User: The target is a helix-turn-helix domain-containing protein from Gemmiger formicilis, possibly just one domain of it. Where does the starting minibinder sit?

Target sequence: MNFGEKLKDLRTQKGWSQEELAKQMGVTRRTIGGYEAGTTYPRTRDMYAKLAELLETDVNYLMTENEEFMTEVGSFYGRRGQVQASEILSQTRELFAGGSLSEEDQKAFAIEMQRIFMDSKKVAREKFTPKKYRKNAEDNGT

Starting binder sequence: MSMLERIMSEEEIEEAARLMRDGDSAGALRAVISAGVKNSASLSEILEAARELVEYVEEEIEAEQ

Predicted starting complex, target first:
Amino acid sequence: MNFGEKLKDLRTQKGWSQEELAKQMGVTRRTIGGYEAGTTYPRTRDMYAKLAELLETDVNYLMTENEEFMTEVGSFYGRRGQVQASEILSQTRELFAGGSLSEEDQKAFAIEMQRIFMDSKKVAREKFTPKKYRKNAEDNGT
Amino acid sequence: MSMLERIMSEEEIEEAARLMRDGDSAGALRAVISAGVKNSASLSEILEAARELVEYVEEEIEAEQ
Repeated sequence: MNFGEKLKDLRTQKGWSQEELAKQMGVTRRTIGGYEAGTTYPRTRDMYAKLAELLETDVNYLMTENEEFMTEVGSFYGRRGQVQASEILSQTRELFAGGSLSEEDQKAFAIEMQRIFMDSKKVAREKFTPKKYRKNAEDNGT
Repeated sequence: MSMLERIMSEEEIEEAARLMRDGDSAGALRAVISAGVKNSASLSEILEAARELVEYVEEEIEAEQ
């Protein structure tokens, strides 16, 4: 199960509506709906910890490699970066739906694609940042 | 011949590289995945091509400096 599926499963086991979980979390119902649909992700590890506490589960059940990736992307590249990252997660999931891959192979591919995504963001950031054009003297002279 | 060149045309590579340089990493990597699927590439070959695209863009940026 992905994060959204785990969240929906735990919430319904507790007998809570999306509105009740949203109230307990201090977010909107739309936000919970986005989490469960896989279109949005919590921004911080503390939000996952609060979800785990409310739903009486282990935070490591909710935060696997994909969620750690999304949190890291959010930290470095903000909400826009998370949107791009969620597109990659969705596309790789669709790719697996057409094949008979082992779960181990699917996970290995996803982890490596996430790494490549992060590398591509770093390369593009270096092109658009003034650091390459400001020379190291500015960093040393301040 | 690189894996990237085996699954993507020169035009496709240049378009994906442009997307990546412009900060659209999702669009660039989507192009690699789509080309791989179209050409029946394995998942390993798609990953190799994706890495090669990043290297291609990095080399282009360095060459412009």

Expert: It lies against a mostly helical site running from target Q84 to K127. Binder helices 3 and 4 supply most of the contacts, with help from helix 2 and the loop after it. All structures and binding outcomes here come from computer prediction, with nothing measured.

User: What does A50->L do in binder helix 4?

Expert: It scores below the starting design, which remains the parent sequence. Alanine rests against target I116. Leucine also reaches target M113, but binder I46 loses target F109 and binder I61 loses target K127. The larger side chain may be propping the helix away from the surface.

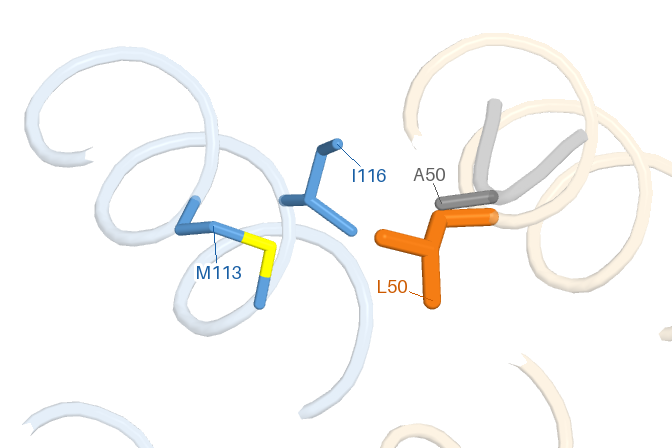
Binder A50->L beside target M113 and I116, with the old side chain gray, the new one orange and target residues blue. Here and below, any dashes link polar atoms that lie close in one sampled model; the text counts only contacts that most of the models share.

User: What about S34->E in helix 3 together with L43->P in helix 4?

Expert: The pair is predicted to be beneficial and becomes the parent sequence. Serine only grazes target Q91, and glutamate finds no lasting partner. Proline meets the same hydrophobic target residues as leucine: F96, L101 and F109. Binder R30 loses its salt bridge to target E87. The contacts don't explain the gain, and neither replacement can take sole credit, though proline's rigid ring can suit the beginning of a helix.

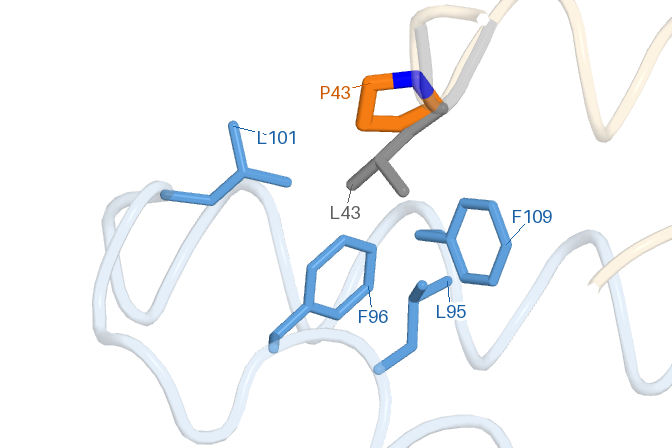
Binder L43->P with target L95, F96, L101 and F109.

User: How does R30->V in helix 3 fare?

Expert: This design scores below the parent sequence. Arginine lies along target Q91. Valine touches both Q91 and target E87, while binder I33 loses target L95. A short, uncharged side chain may suit this polar patch less well, and valine is also a poorer helix former.

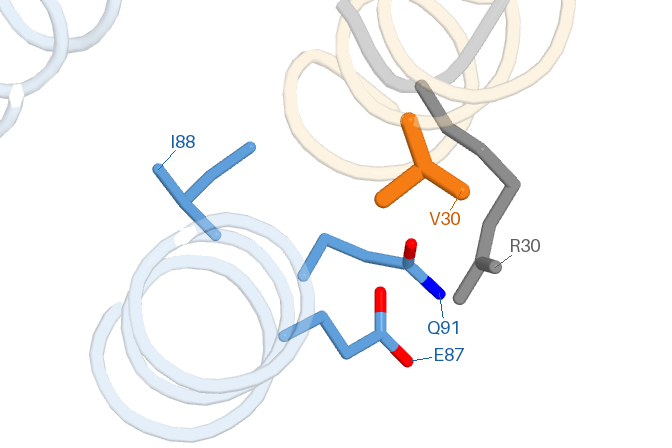
Binder R30->V with target E87, I88 and Q91.

User: And returning to leucine with P43->L, along with E58->K farther down helix 4?

Expert: Together they are predicted to be deleterious. Leucine keeps target L101 and F109 but exchanges F96 for L95. Lysine reverses the charge at binder position 58 and still touches target V123, as glutamate does. Losing proline could be the cost, but this design cannot separate the replacements.

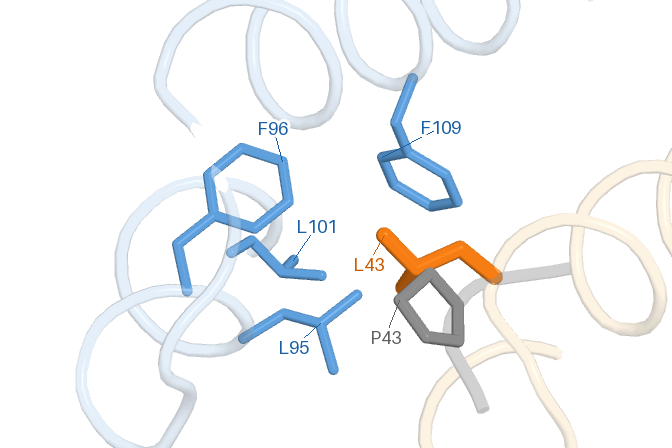
Binder P43->L with target L95, F96, L101 and F109.

User: What happens with R30->A?

Expert: Alanine scores below arginine. It only brushes target Q91, which arginine lies against. Since alanine forms helices readily, helix preference alone is unlikely to explain both this result and valine's. Both remove arginine's length and positive charge, so one or both of those features probably matter.

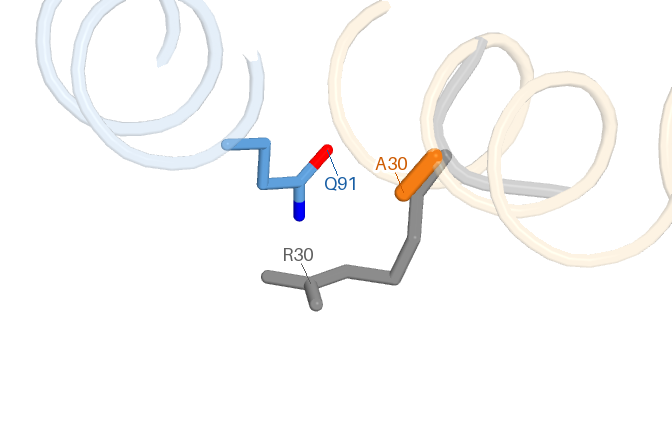
Binder R30->A beside target Q91.

User: How about L47->F with E58->F, both in helix 4?

Expert: This design scores far below the parent sequence. In the parent, L47 nestles against target F109, E112 and M113, and E58 touches target V123. The variant cannot be placed reliably on the target, so its contacts are unknown. A rigid ring might crowd the space around position 47, but either replacement could be responsible.

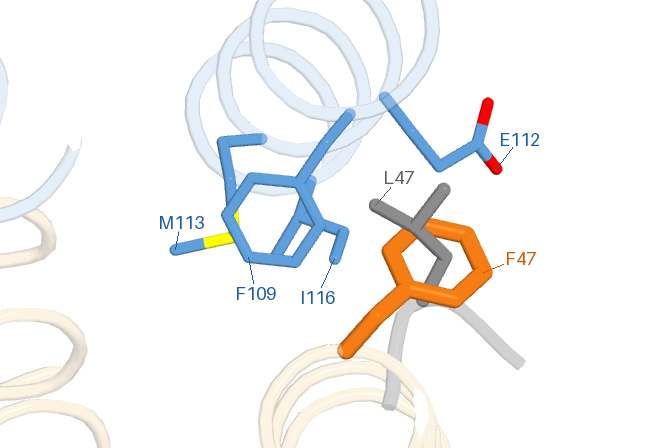
Binder L47->F with target F109, E112, M113 and I116.

User: What do I33->L in helix 3 and L47->M do?

Expert: They are predicted to be strongly deleterious. Binder I33 touches target Q91, L95 and M113. Leucine keeps M113 and picks up F109, but gives up Q91 and L95. Methionine at 47 retains the old contacts with target F109, E112 and M113 and adds I116. Both replacements preserve hydrophobic character, so exact shape seems to matter, although the loss cannot be assigned to either one.

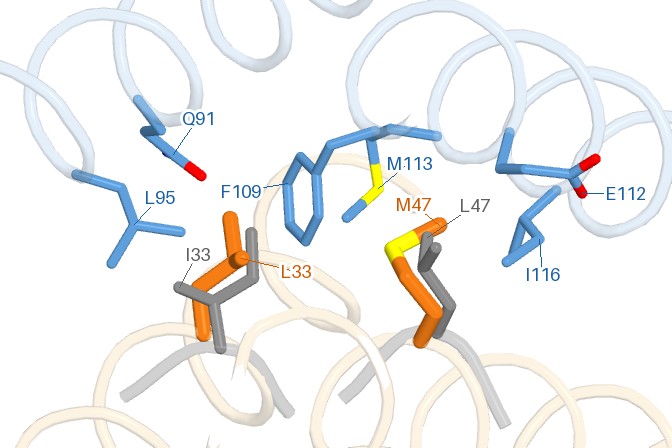
Binder I33->L and L47->M with target Q91, L95, F109, E112, M113 and I116.

User: What is the result of L47->Y with V57->I in helix 4?

Expert: The pair scores far below the parent sequence. The model yields no trustworthy arrangement, so it cannot show what becomes of L47's contacts around target F109 or V57's contact with target V123. Phenylalanine, methionine and tyrosine at 47 all accompany large drops. That suggests leucine fits especially well, though each comes with a second replacement.

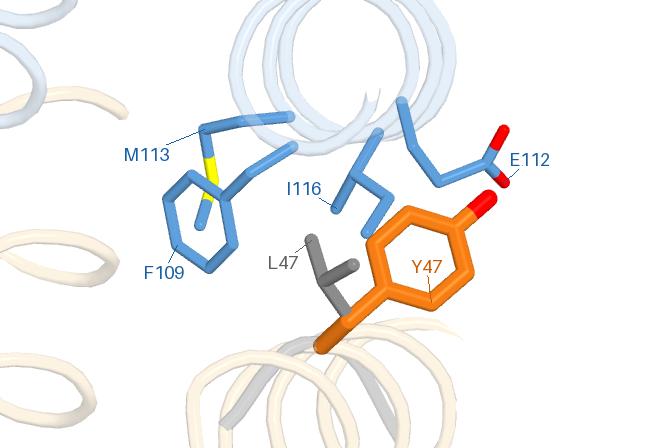
Binder L47->Y, laid onto the parent's pose, with target F109, E112, M113 and I116.

User: And A26->Q in helix 3 with R51->P in helix 4?

Expert: These are predicted to be strongly deleterious. Binder A26 sits close against target Q84 and E87, while R51 lies against target I116 and forms a salt bridge with E112. The variant's placement is too uncertain to read new contacts. Glutamine may be too large, and proline both removes the charge and tends to disrupt the middle of a helix. Either could account for the drop.

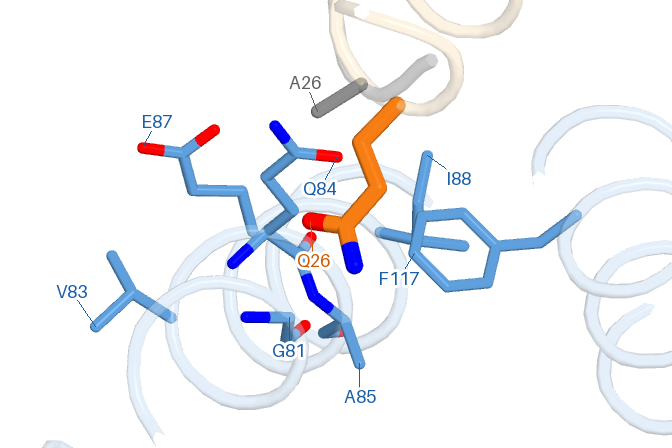
Binder A26->Q, laid onto the parent's pose, with nearby target residues including Q84, E87, I88 and F117.

User: What does L29->K do in helix 3?

Expert: Lysine scores far below leucine. Binder L29 sits among hydrophobic target residues I88, M113, I116 and F117. Lysine loses I116 and hydrogen bonds to target Q114, and the whole binder shifts. Binder G23 loses its backbone hydrogen bonds to target Q84 and K121, and binder M20 moves from target S120 to F117. New contacts, including a salt bridge from binder R30 to target E94, do not compensate. The likely cause is a charge placed in an oily patch.

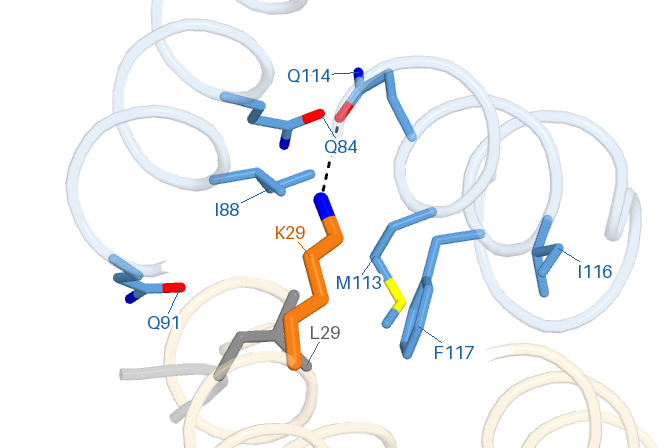
Binder L29->K with nearby target residues including I88, M113, Q114, I116 and F117.

User: How do M20->T in helix 2 and I46->V in helix 4 compare?

Expert: The design falls far below the parent sequence in score. Methionine rests on target S120, whereas threonine only skims S120 and A124. Valine touches target L95 in place of isoleucine's F109. Binder S25 gains a hydrogen bond to the backbone of target K121, and binder A26 loses target E87. Both new side chains are shorter and may leave gaps, but their effects cannot be separated.

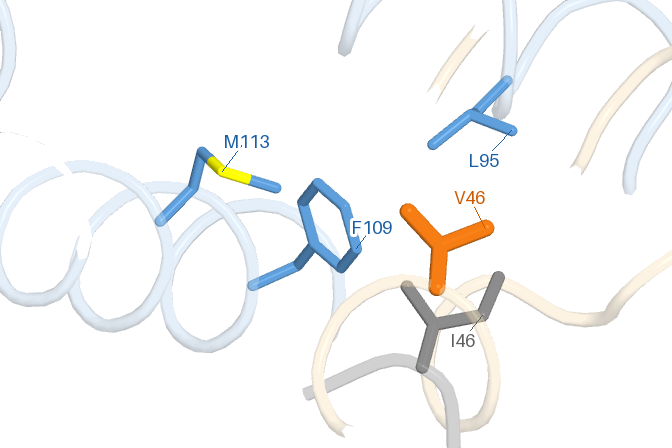
Binder I46->V with target L95, F109 and M113.

User: What about K38->R in helix 3 and S40->R in the following loop?

Expert: They are predicted to be neutral, and the parent sequence stays. Neither position engages the target consistently before or after, which probably explains the tolerance. Salt bridges appear from binder R30 to target E87 and from binder R51 to target D119, without a clear predicted benefit.

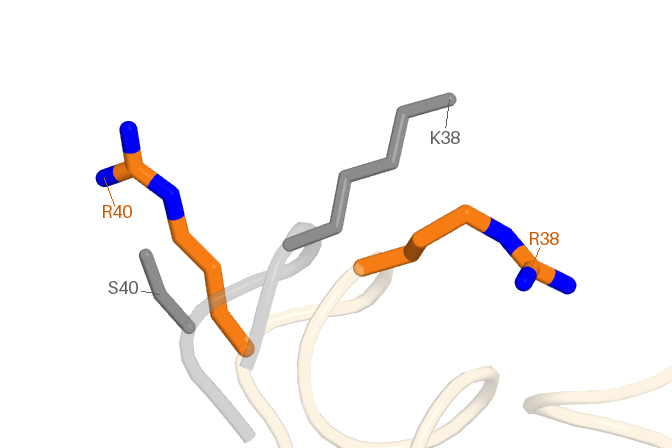
Binder K38->R and S40->R, with no target residue close enough to be drawn.

User: How does A50->I fare?

Expert: It scores far below the parent sequence. Alanine fits against target I116, but with isoleucine the model finds no dependable binding position. Together with the leucine result, this suggests there is room only for a small side chain. Isoleucine branches right beside the backbone, which may make it especially hard to accommodate.

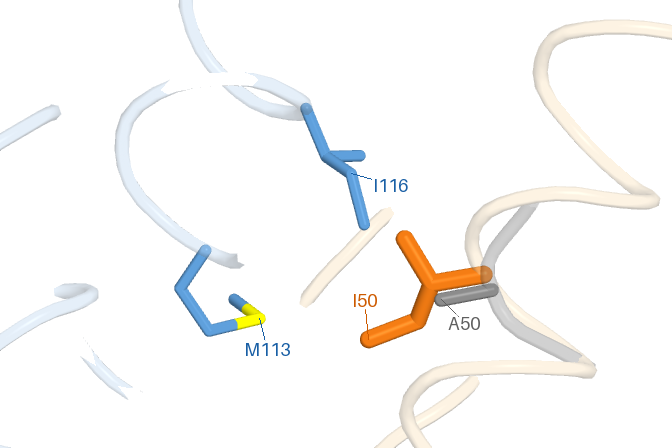
Binder A50->I with target M113 and I116.

User: And P43->I?

Expert: This replacement is predicted to be deleterious. Isoleucine keeps target L101 and F109 but loses proline's contact with F96, and binder I33 loses target L95. Hydrophobicity alone appears insufficient here, so side-chain shape or proline's hold on the backbone may matter.

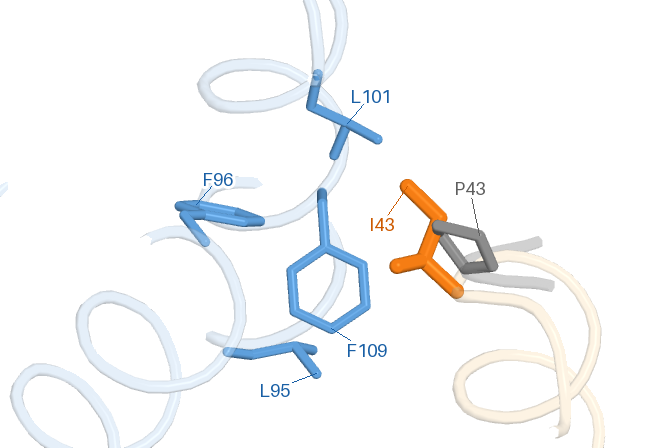
Binder P43->I with target L95, F96, L101 and F109.

User: What happens with G23->E, in the loop before helix 3, plus P43->F?

Expert: The design scores about level with the parent sequence and is not carried forward. Glutamate keeps glycine's backbone hydrogen bond to target Q84 and loses the one to K121, while gaining a salt bridge with target R80 and contact with F128. Phenylalanine retains target F96, L101 and F109 and adds L95. Binder R30 regains its bridge to target E87, and binder S25 loses target K121. Both replacements may be tolerated, or one may offset the other.

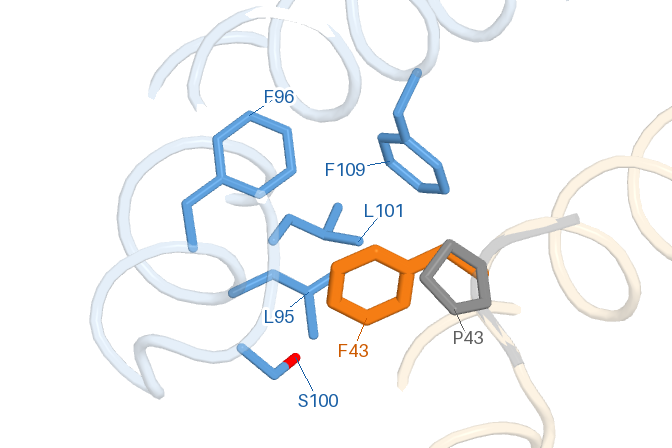
Binder P43->F with target L95, F96, S100, L101 and F109.

User: What does I33->M do?

Expert: It scores above the parent sequence and takes its place. Methionine keeps isoleucine's contacts with target Q91 and M113 and trades L95 for F109, while binder S25 loses target K121. The earlier leucine at 33 also reaches F109, but gives up Q91. Methionine's longer, flexible chain may help by spanning both.

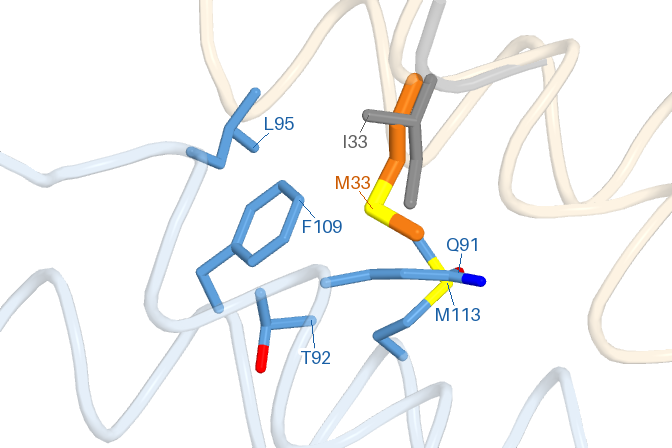
Binder I33->M with target Q91, T92, L95, F109 and M113.

User: What about E58->K by itself?

Expert: It is predicted to be neutral, so glutamate stays. Both side chains touch target V123. Lysine removes a like-charge pairing with target E126, but that brings no clear gain. This points to P43->L as the likelier cause of the earlier drop when the two are combined, although the parent sequence now differs at position 33.

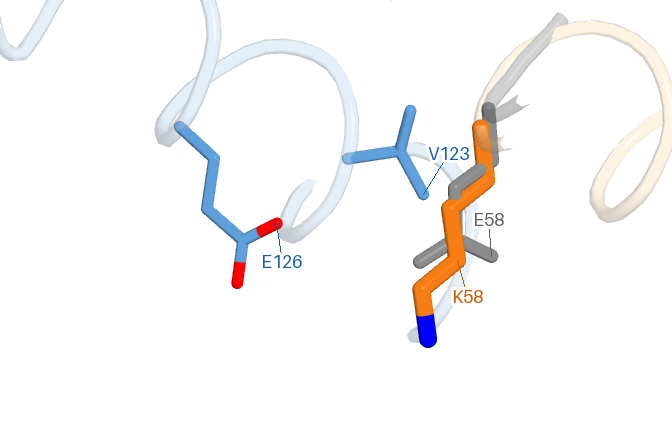
Binder E58->K with target V123 and E126.

User: Which design is best overall?

Expert: The one carrying I33->M, S34->E and L43->P. It scores far above the starting design, and its interface is predicted with confidence.

Final binder sequence: MSMLERIMSEEEIEEAARLMRDGDSAGALRAVMEAGVKNSASPSEILEAARELVEYVEEEIEAEQ

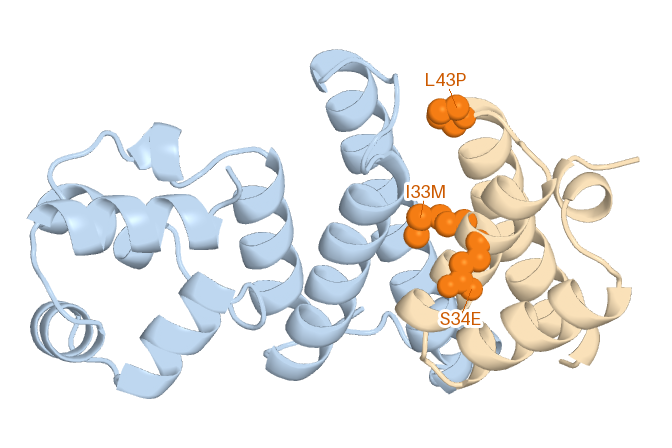
The final complex, with the target pale blue, the binder pale orange and side chains that differ from the start as orange spheres.

User: What does this target want from a binder?

Expert: The predictions favor a closely fitted hydrophobic center. Binder L29 meets target I88, M113, I116 and F117, methionine at 33 spans target Q91, F109 and M113, and a small alanine at 50 faces target I116. Proline is favored over leucine or isoleucine at 43, beside target L101 and F109, with phenylalanine a possible alternative. Keeping M20, I46 and L47 also looks prudent, though that evidence comes from paired replacements.

Around this center, the predictions favor the long, charged R30 against target Q91. They also support, less directly, a small A26 and the R51 that pairs with target E112. Binder positions 38 and 40 appear tolerant, and 58 accepts either charge. They argue against lysine at 29, bulk at 50 and short side chains at 30, and they caution against aromatic rings at 47 and proline at 51. Extra contacts or salt bridges alone are no assurance of better predicted binding.